The surface this binder covers is mostly helical, with an edge of strand and some loops, and it mixes hydrophobic side chains with charged ones. It belongs to a polymerase beta nucleotidyltransferase domain-containing protein from Thermodesulfobacteriales, and the sequence shown may be just one domain of that protein.

Target: MVKIERLSQRLSSVLKRVPGVQAAVLFGSVLEAPELARDVDILLVIEGRDIEETLNEIERKLLSAFPEVSLEVFDLVPFLPGPVDPDVLYEALSRGRLLFNRNGAYERALERLSAYFIENEIVLKGRELDYYGLEPQVHPR

Starting design, an 86-residue minibinder: MKKKLSEEERKMLLVILRQLRKASKKYPQKSAQRLALMLFYPAQRNFGKGDKEVEKKFEKIKKILKKFYKEGGDVEKVIKEIEKII

The predicted pose of the binder on its target:
């Protein structure tokens, strides 16, 4: 059984050391069914550093810190509205567990996502606009 | 006297108010209403749990934003109402 608090603490201690990572959010199936989780989804708010270089360093550090699992267990999602599906970003921010937040980076990410939604409203209309006004369902913890 | 929100809680809620005001000037009111709720739900999830007085404040703010979404109204009045809670 995966203890979410212990996993969160371990992830936080690793990710905080990577230059450029200002906030991180644990999301996805590990929160929904922690006993059965096979994948660990992590949203990464990266600022002031090359995204690919930062992701490569995260992968190296996670491999070192979690020798008991293969690297494929970790699904690293950079906060990039557009290249990453905004529904995935919103799911992570709305249903995820905030691991840490530096210098208002989480707040800036929400602001950027909201600006993206506002500027792309025509694209989002096909998803029944009230969907984003609905309160997200959250599994019991 | 009511318990004040922490700096982190206030900061997140102020982002919501700033974005609501910004959207209301540029887009139809329904877009501003939707945006406010979109930002509020993550804020409540991450900052509005645990302490009973903080939970009460977040629930109060949610009711105001849901009413604004359903009925519309004066955006500056909505912001002012929420600022009294923050």
């Amino acid at each position: 059984m995966v203890k979410i608090e212990r996993l969160s603490q371990r992830l936080s201690s690793v990710l905080k050391r990577v230059p450029g990572v200002q906030a991180a959010v644990l999301f996805g199936s590990v929160l929904e069914a922690p006993e059965l989780a096979r994948d660990v989804d992590i949203l990464l708010v990266i600022e002031g550093r090359d995204i690919e270089e930062t992701l490569n360093e995260i992968e190296r550090k996670l491999l070192s810190a979690f020798p008991e699992v293969s690297l494929e267990v970790f699904d690293l999602v950079p906060f990039l509205p557009g290249p990453v599906d905004p529904d995935v970003l919103y799911e992570a921010l709305s249903r995820g567990r905030l691991l840490f937040n530096r210098n208002g980076a989480y707040e800036r990410a929400l602001e950027r996502l909201s600006a993206y939604f506002i500027e792309n409203e025509i694209v989002l209309k096909g998803r029944e606009l009230d969907y984003y006004g609905l309160e997200p369902q959250v599994h019991p913890r | 006297m009511k318990k004040k929100l922490s700096e982190e809680e206030r900061k997140m809620l102020l982002v919501i108010l700033r974005q609501l005001r910004k959207a209301s000037k540029k887009y139809p009111q329904k877009s501003a209403q939707r945006l406010a709720l979109m930002l509020f739900y993550p804020a409540q999830r991450n900052f509005g749990k645990g302490d009973k007085e903080v939970e009460k404040k977040f629930e109060k703010i949610k009711k105001i934003l849901k009413k604004f979404y359903k009925e519309g109204g004066d955006v500056e009045k909505v912001i002012k109402e929420i600022e009294k809670i923050i």

Every structure and every change in binding described here is computed, not measured. Replacements are always in the binder, and each variant is compared with the baseline, the best design so far. The first baseline is the starting design, which cannot be placed on the target with confidence.

Does R34F with P42K improve binding, or is it a liability?

Prediction: It's a liability, and the baseline stays. The binder's second helix trades a positive charge for an aromatic ring and a rigid proline for a long, charged lysine. Neither design has a reliable pose, so contacts cannot explain the decline.

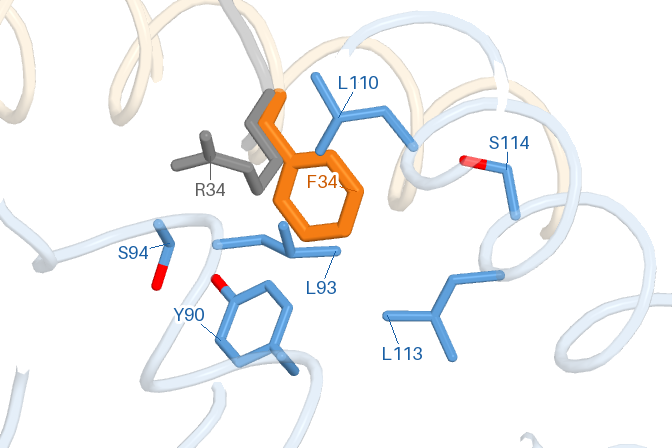
R34F near target Y90, L93 and L110, with the old binder laid onto the new pose, the old side chain gray, the new one orange and target residues blue. Only one of the repeated predictions is pictured each time, with dashes for its possible hydrogen bonds; the description keeps to bonds found in a majority of the models.

Would you say Y27S with R34H hurts or helps binding?

Prediction: Neither, so the variant is set aside. A binder loop loses its aromatic ring, and the second helix gets a shorter, mostly uncharged histidine. The position on the target is uncertain before and after.

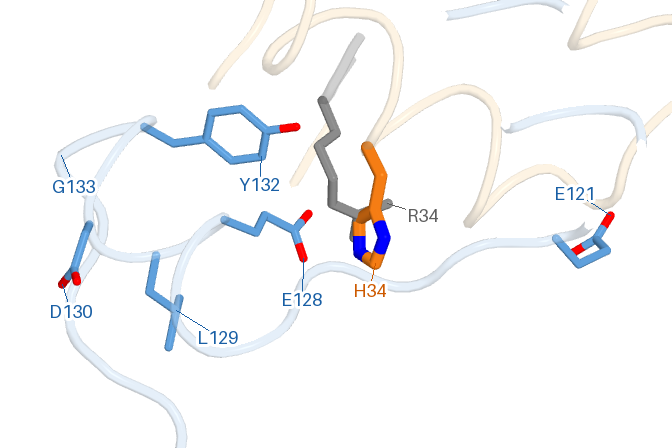
R34H with target E121, E128, L129 and Y132.

Claim: the S31T variant binds better than the baseline. Agree or disagree?

Prediction: Disagree; it's about equal, and is not kept. Threonine retains the hydroxyl and adds a methyl group in the binder's second helix, a modest change that leaves the pose unresolved.

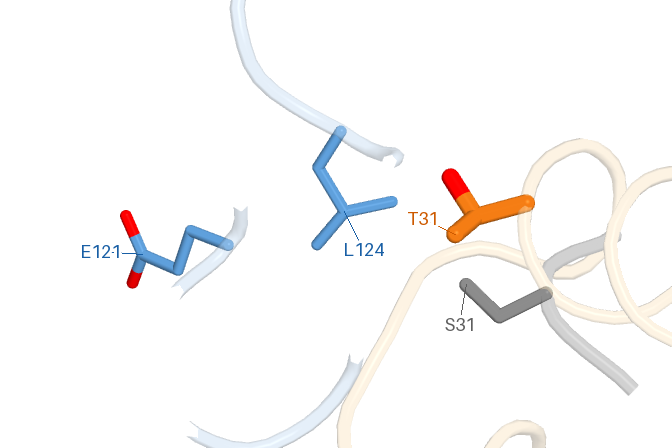
S31T with target E121 and L124.

How do L37F and L39A together alter the way the binder recognises the target?

Prediction: Recognition worsens, and both are dropped. One leucine in the binder's second helix grows into a ring while the other shrinks to a methyl group. There are no dependable contacts to show which matters.

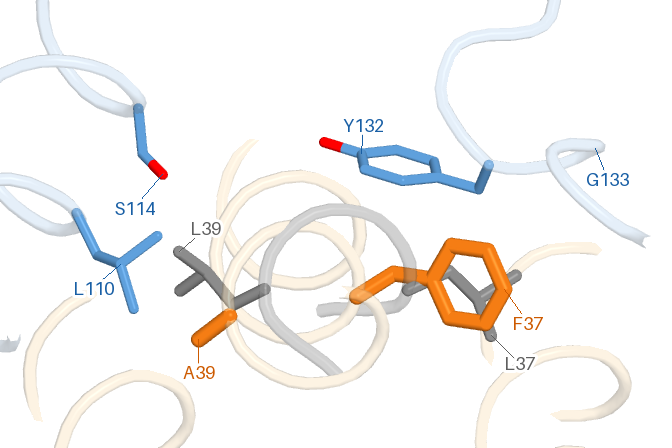
L37F and L39A with target L110, S114, Y132 and G133.

Could you tell me whether M12Y with Y27A is likely to hurt the interaction?

Prediction: Yes, it likely does, so the baseline stands. The binder gains a bulky ring on its first helix and loses one from the following loop. Neither version docks convincingly, leaving the cause unknown.

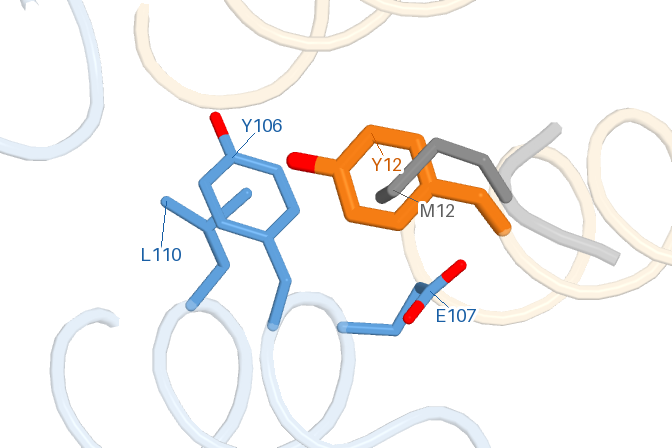
M12Y with target Y106, E107 and L110.

Is K11N with V15Q good for binding, or a liability?

Prediction: A liability, and it is discarded. Polar amides replace a positive charge and a small hydrophobic side chain on neighbouring turns of the binder's first helix. The pose remains too uncertain to blame either.

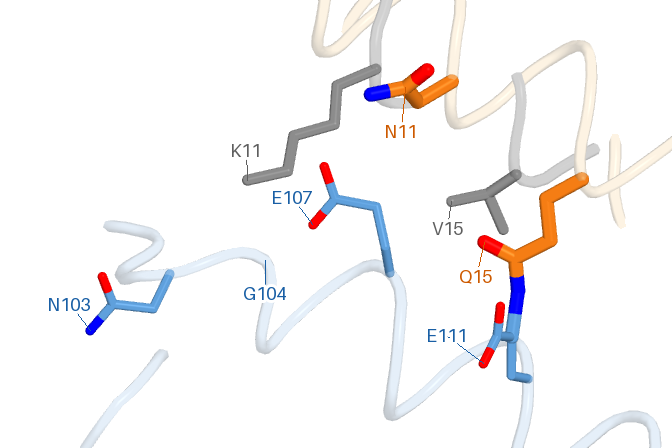
V15Q and K11N with target N103, G104, E107 and E111.

Does R45Y with N46M hurt or help?

Prediction: Neither, and the starting design remains the baseline. Making this stretch of the binder's second helix more hydrophobic does not settle where it lies on the target.

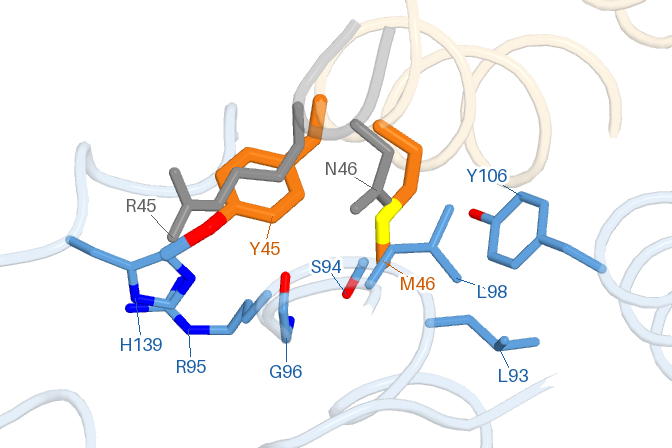
R45Y and N46M with target L93, S94, R95, G96 and Y106.

Claim: K11Y with N46Q makes a better binder than the baseline. Do you agree?

Prediction: Agree, it binds better and becomes the baseline. A credible pose appears. Binder Y11 rests against target E107, while Q46 hydrogen bonds to the backbone of target L93 and G96 and lies against Y106. Glutamine reaches farther than asparagine and has an amide that methionine lacks, which may suit these backbone groups. The two replacements arrive together, however, so neither can take the credit alone.

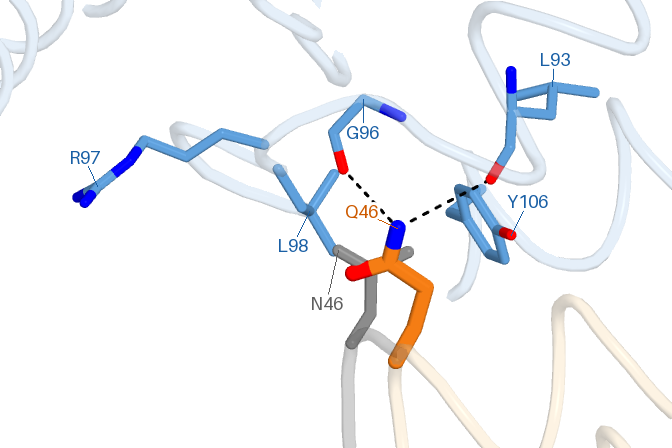
N46Q with target L93, G96, L98 and Y106.

How does Q19E change recognition of the target?

Prediction: Recognition worsens, so Q19 stays. From the binder's first helix, this glutamine touches and hydrogen bonds to target E111 and S114. With glutamate there, the pose becomes doubtful. Swapping a hydrogen bond donor for a negative charge beside E111 plausibly costs more than this particular baseline can absorb.

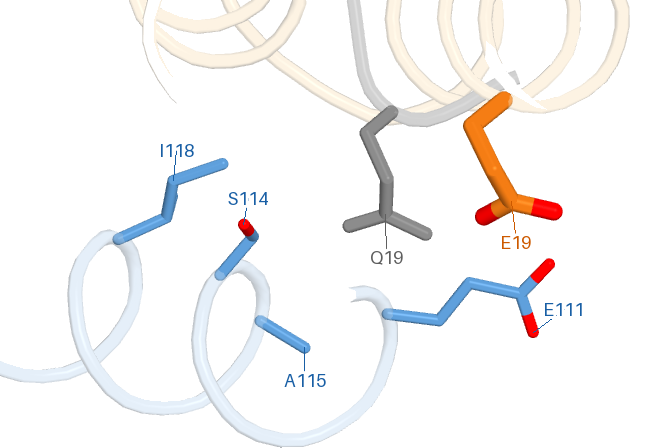
Q19E with target E111, S114, A115 and I118.

Could you let me know whether Q19W with Y41D is likely to hurt the interaction?

Prediction: Yes, it probably hurts, and neither is retained. Binder W19 leans on target E111 and A115 but loses glutamine's hydrogen bonds. In the second helix, Y41 lies against target L134, whereas D41 meets Y132. Hydrogen bonds from binder E8 to target N101 and from binder Y27 to the target's I118 backbone also disappear. Lost polar bonds and lost aromatic packing could both contribute.

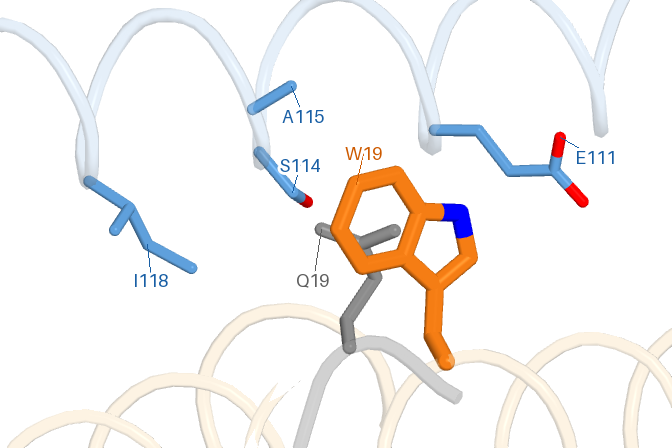
Q19W with target E111, S114, A115 and I118.

Does R18K with P42N improve binding, or set it back?

Prediction: It's a large setback, and the baseline holds. Binder R18, in the first helix, forms a salt bridge with target E111, and binder P42 nestles against target Y90, S94 and L110. The variant has no trustworthy pose. Lysine keeps the charge but not arginine's broad bonding group, and asparagine brings polarity to a largely hydrophobic patch; either may be responsible.

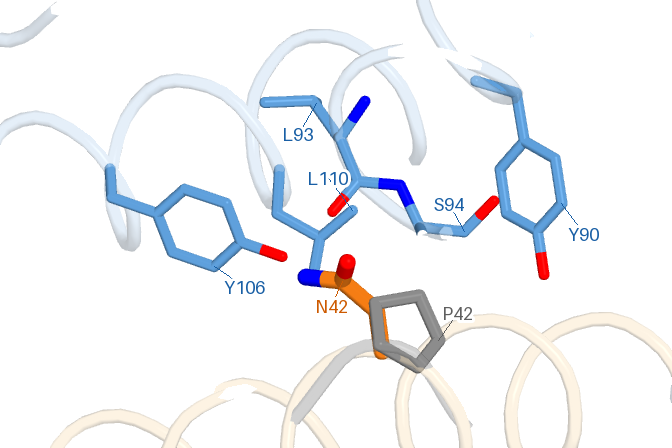
P42N with target Y90, L93, S94, Y106 and L110, the variant laid onto the earlier design's pose.

Would R18K with P42Q hurt or help binding?

Prediction: It hurts badly and is dropped. The pose is again unreliable, leaving no evidence of the salt bridge to target E111 or the packing around target Y90. A longer amide offers no rescue, but because both variants carry R18K, they cannot isolate the proline's role.

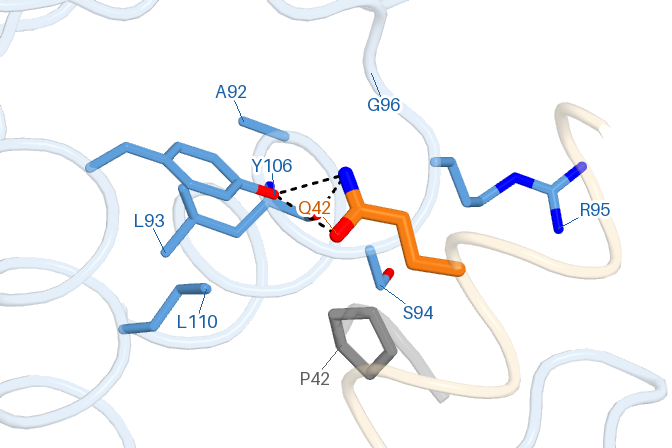
P42Q with target L93, S94, Y106 and L110.

Claim: the M12V variant outdoes the baseline. Agree or disagree?

Prediction: Agree, it binds far better and is the new baseline. Binder M12 touches target E107 and L110, while V12 touches only E107. Meanwhile, binder F47 moves from target E107 to L98, a more natural partner for its ring. The smaller valine may let the binder seat more comfortably, which would also fit the poor result of the earlier pair containing M12Y. Here the gain belongs to a single replacement.

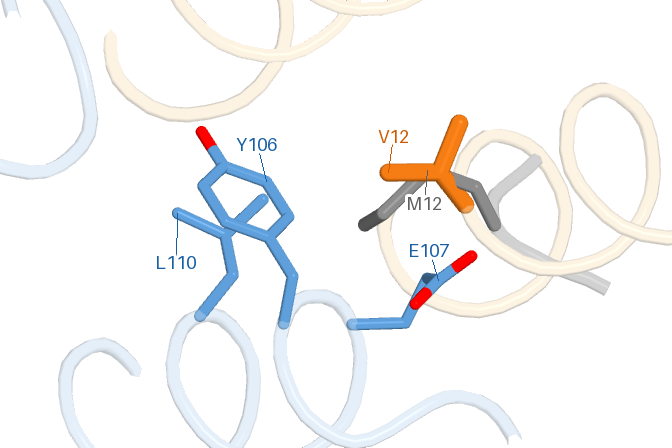
M12V with target Y106, E107 and L110.

What do E8F and K66M together do to recognition?

Prediction: Recognition worsens sharply, so both are rejected. Binder E8, in the first helix, hydrogen bonds to target N101 despite sitting near the like charge of E107. Binder K66, in the third helix, has no consistent partner. The variant cannot be placed reliably. Losing the N101 bond is a plausible cause, though K66M may also contribute.

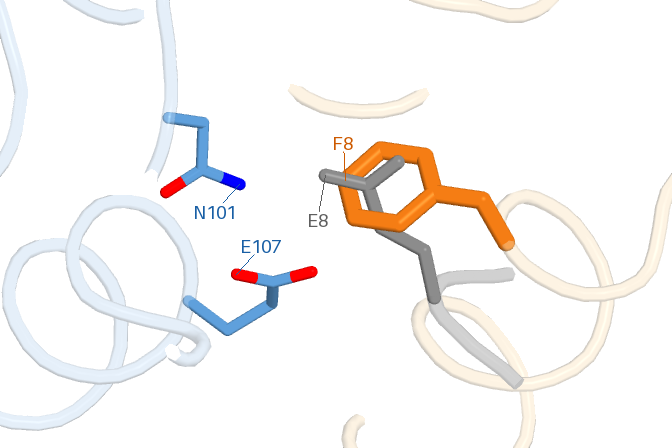
E8F with target N101 and E107.

If it isn't too much trouble, is I16V with Q19E likely to hurt the interaction?

Prediction: No, it should actually help, and this becomes the baseline. Position 16, in the binder's first helix, has no lasting target contact as either residue. Binder E19 keeps the packing and hydrogen bond with target S114, but exchanges the bond to E111 for an unfavorable pairing of charges. Elsewhere, binder L35 gains contact with target F117, and binder Y41 with target S94.

Q19E alone scores no such success on the earlier baseline, so context seems to matter. V12, V16 or both may seat the binder in a way that tolerates the charge.

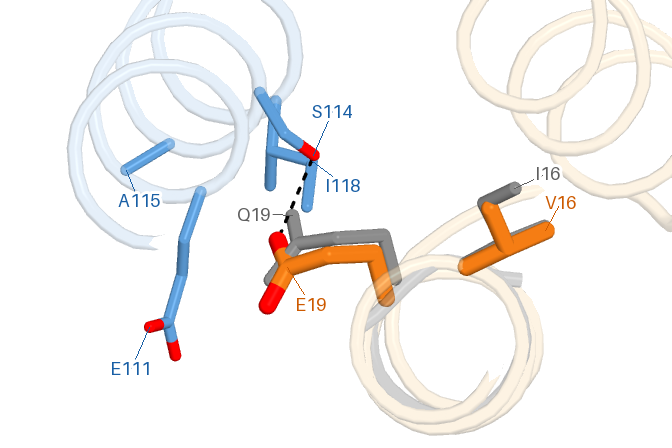
Q19E and I16V with target E111, S114, A115 and I118.

Is R18H with P42L an improvement in binding, or a liability?

Prediction: A severe liability, and it is not kept. Binder H18 loses the salt bridge to target E111. Binder L42 touches more than proline does, adding target L93, L110 and a backbone hydrogen bond to Y106 to the contacts with Y90 and S94. Yet binder K26 loses its salt bridge to target E119, and binder M38 its backbone bond to target Y90. New contacts form for binder R34, L35 and R45, but they seem not to repay the lost polar bonds.

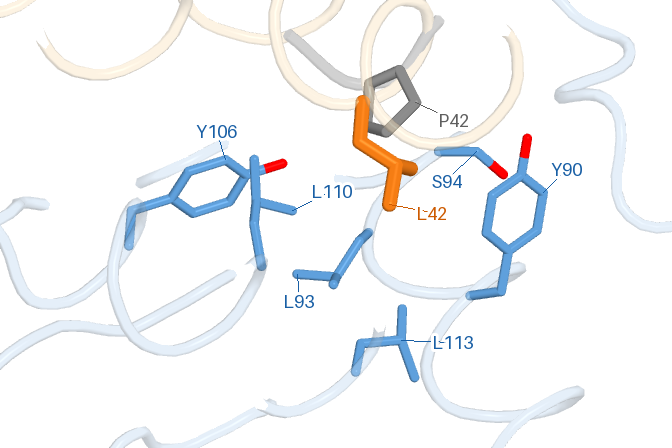
P42L with target Y90, L93, S94, Y106 and L110.

Would you say Y11N with Q44E hurts or helps?

Prediction: It helps, and both join the baseline. Binder Y11 touches target G104 and E107, while the smaller N11 keeps only E107. Position 44, in the second helix, has no regular target partner before or after. Binder V12, E19 and A23 gain contacts with target Y106, E111 and I118 respectively, although K26 and Y27 lose some of theirs. The first helix may be settling closer. Still, the pair is untested separately, and N11 also appears in an earlier losing variant with V15Q.

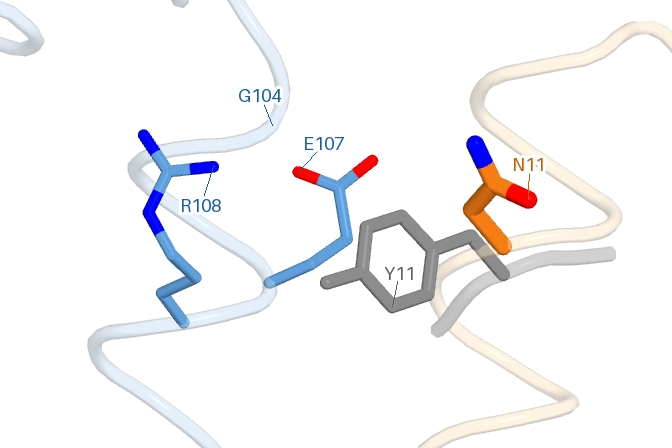
Y11N with target G104, E107 and R108.

Claim: L37P with A43V gives a better binder than the baseline. Agree or disagree?

Prediction: Disagree; it binds worse and is discarded. Binder L37 packs against target L129, whereas P37 meets Y131. Binder A43 grazes target Y106, and V43 merely adds a light touch on L110. The pose shifts, bringing binder R34 near the like charge of target K125 and separating binder V12 and Y27 from target Y106 and V123. A second proline may distort the binder's second helix, though valine's added bulk could also play a part.

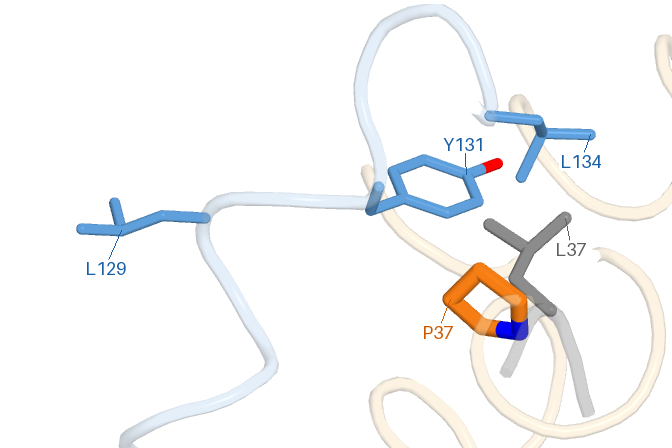
L37P with target L129, Y131 and L134.

The best design overall carries K11N, M12V, I16V, Q19E, Q44E and N46Q. It has a confidently modelled interface and is predicted to bind far better than the start.

Final design: MKKKLSEEERNVLLVVLRELRKASKKYPQKSAQRLALMLFYPAERQFGKGDKEVEKKFEKIKKILKKFYKEGGDVEKVIKEIEKII

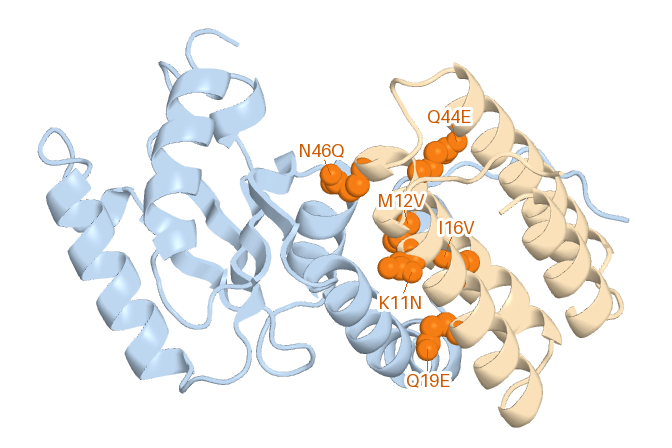
The whole final complex, with the target pale blue, the binder pale orange and side chains that differ from the start as orange spheres.

For this target, the predictions favor a second helix that offers hydrophobic packing. Binder L35, L37, M38, L39 and Y41 cover target L110, F117, I118, I122, L129, Y132 and L134, while compact P42 fits against target Y90, S94 and L110. Polar anchors flank this patch: binder R34 pairs with target E128, and binder Q46 bonds to the backbone of target L93 and G96. Beside it, binder F47 lays its ring on target L98 and Y106.

Along the first helix, the predictions favor small side chains facing target Y106 and E107, most clearly valine at position 12. They also favor hydrogen bonding from binder 8 to target N101 and from binder 19 to target S114, and a positive charge near target E111. R18 supplies that salt bridge in earlier baselines, and K22 does so in the final model. The binder's Y27 and third helix add contacts along the edge.

The predictions discourage replacing R18 and P42 together, putting aromatic rings at binder 8, 12 or 19, and placing proline at 37, though all of this evidence comes from paired replacements. Glutamate at 19 is favored only in the company of V12 and V16, so it is best judged together with its neighbours.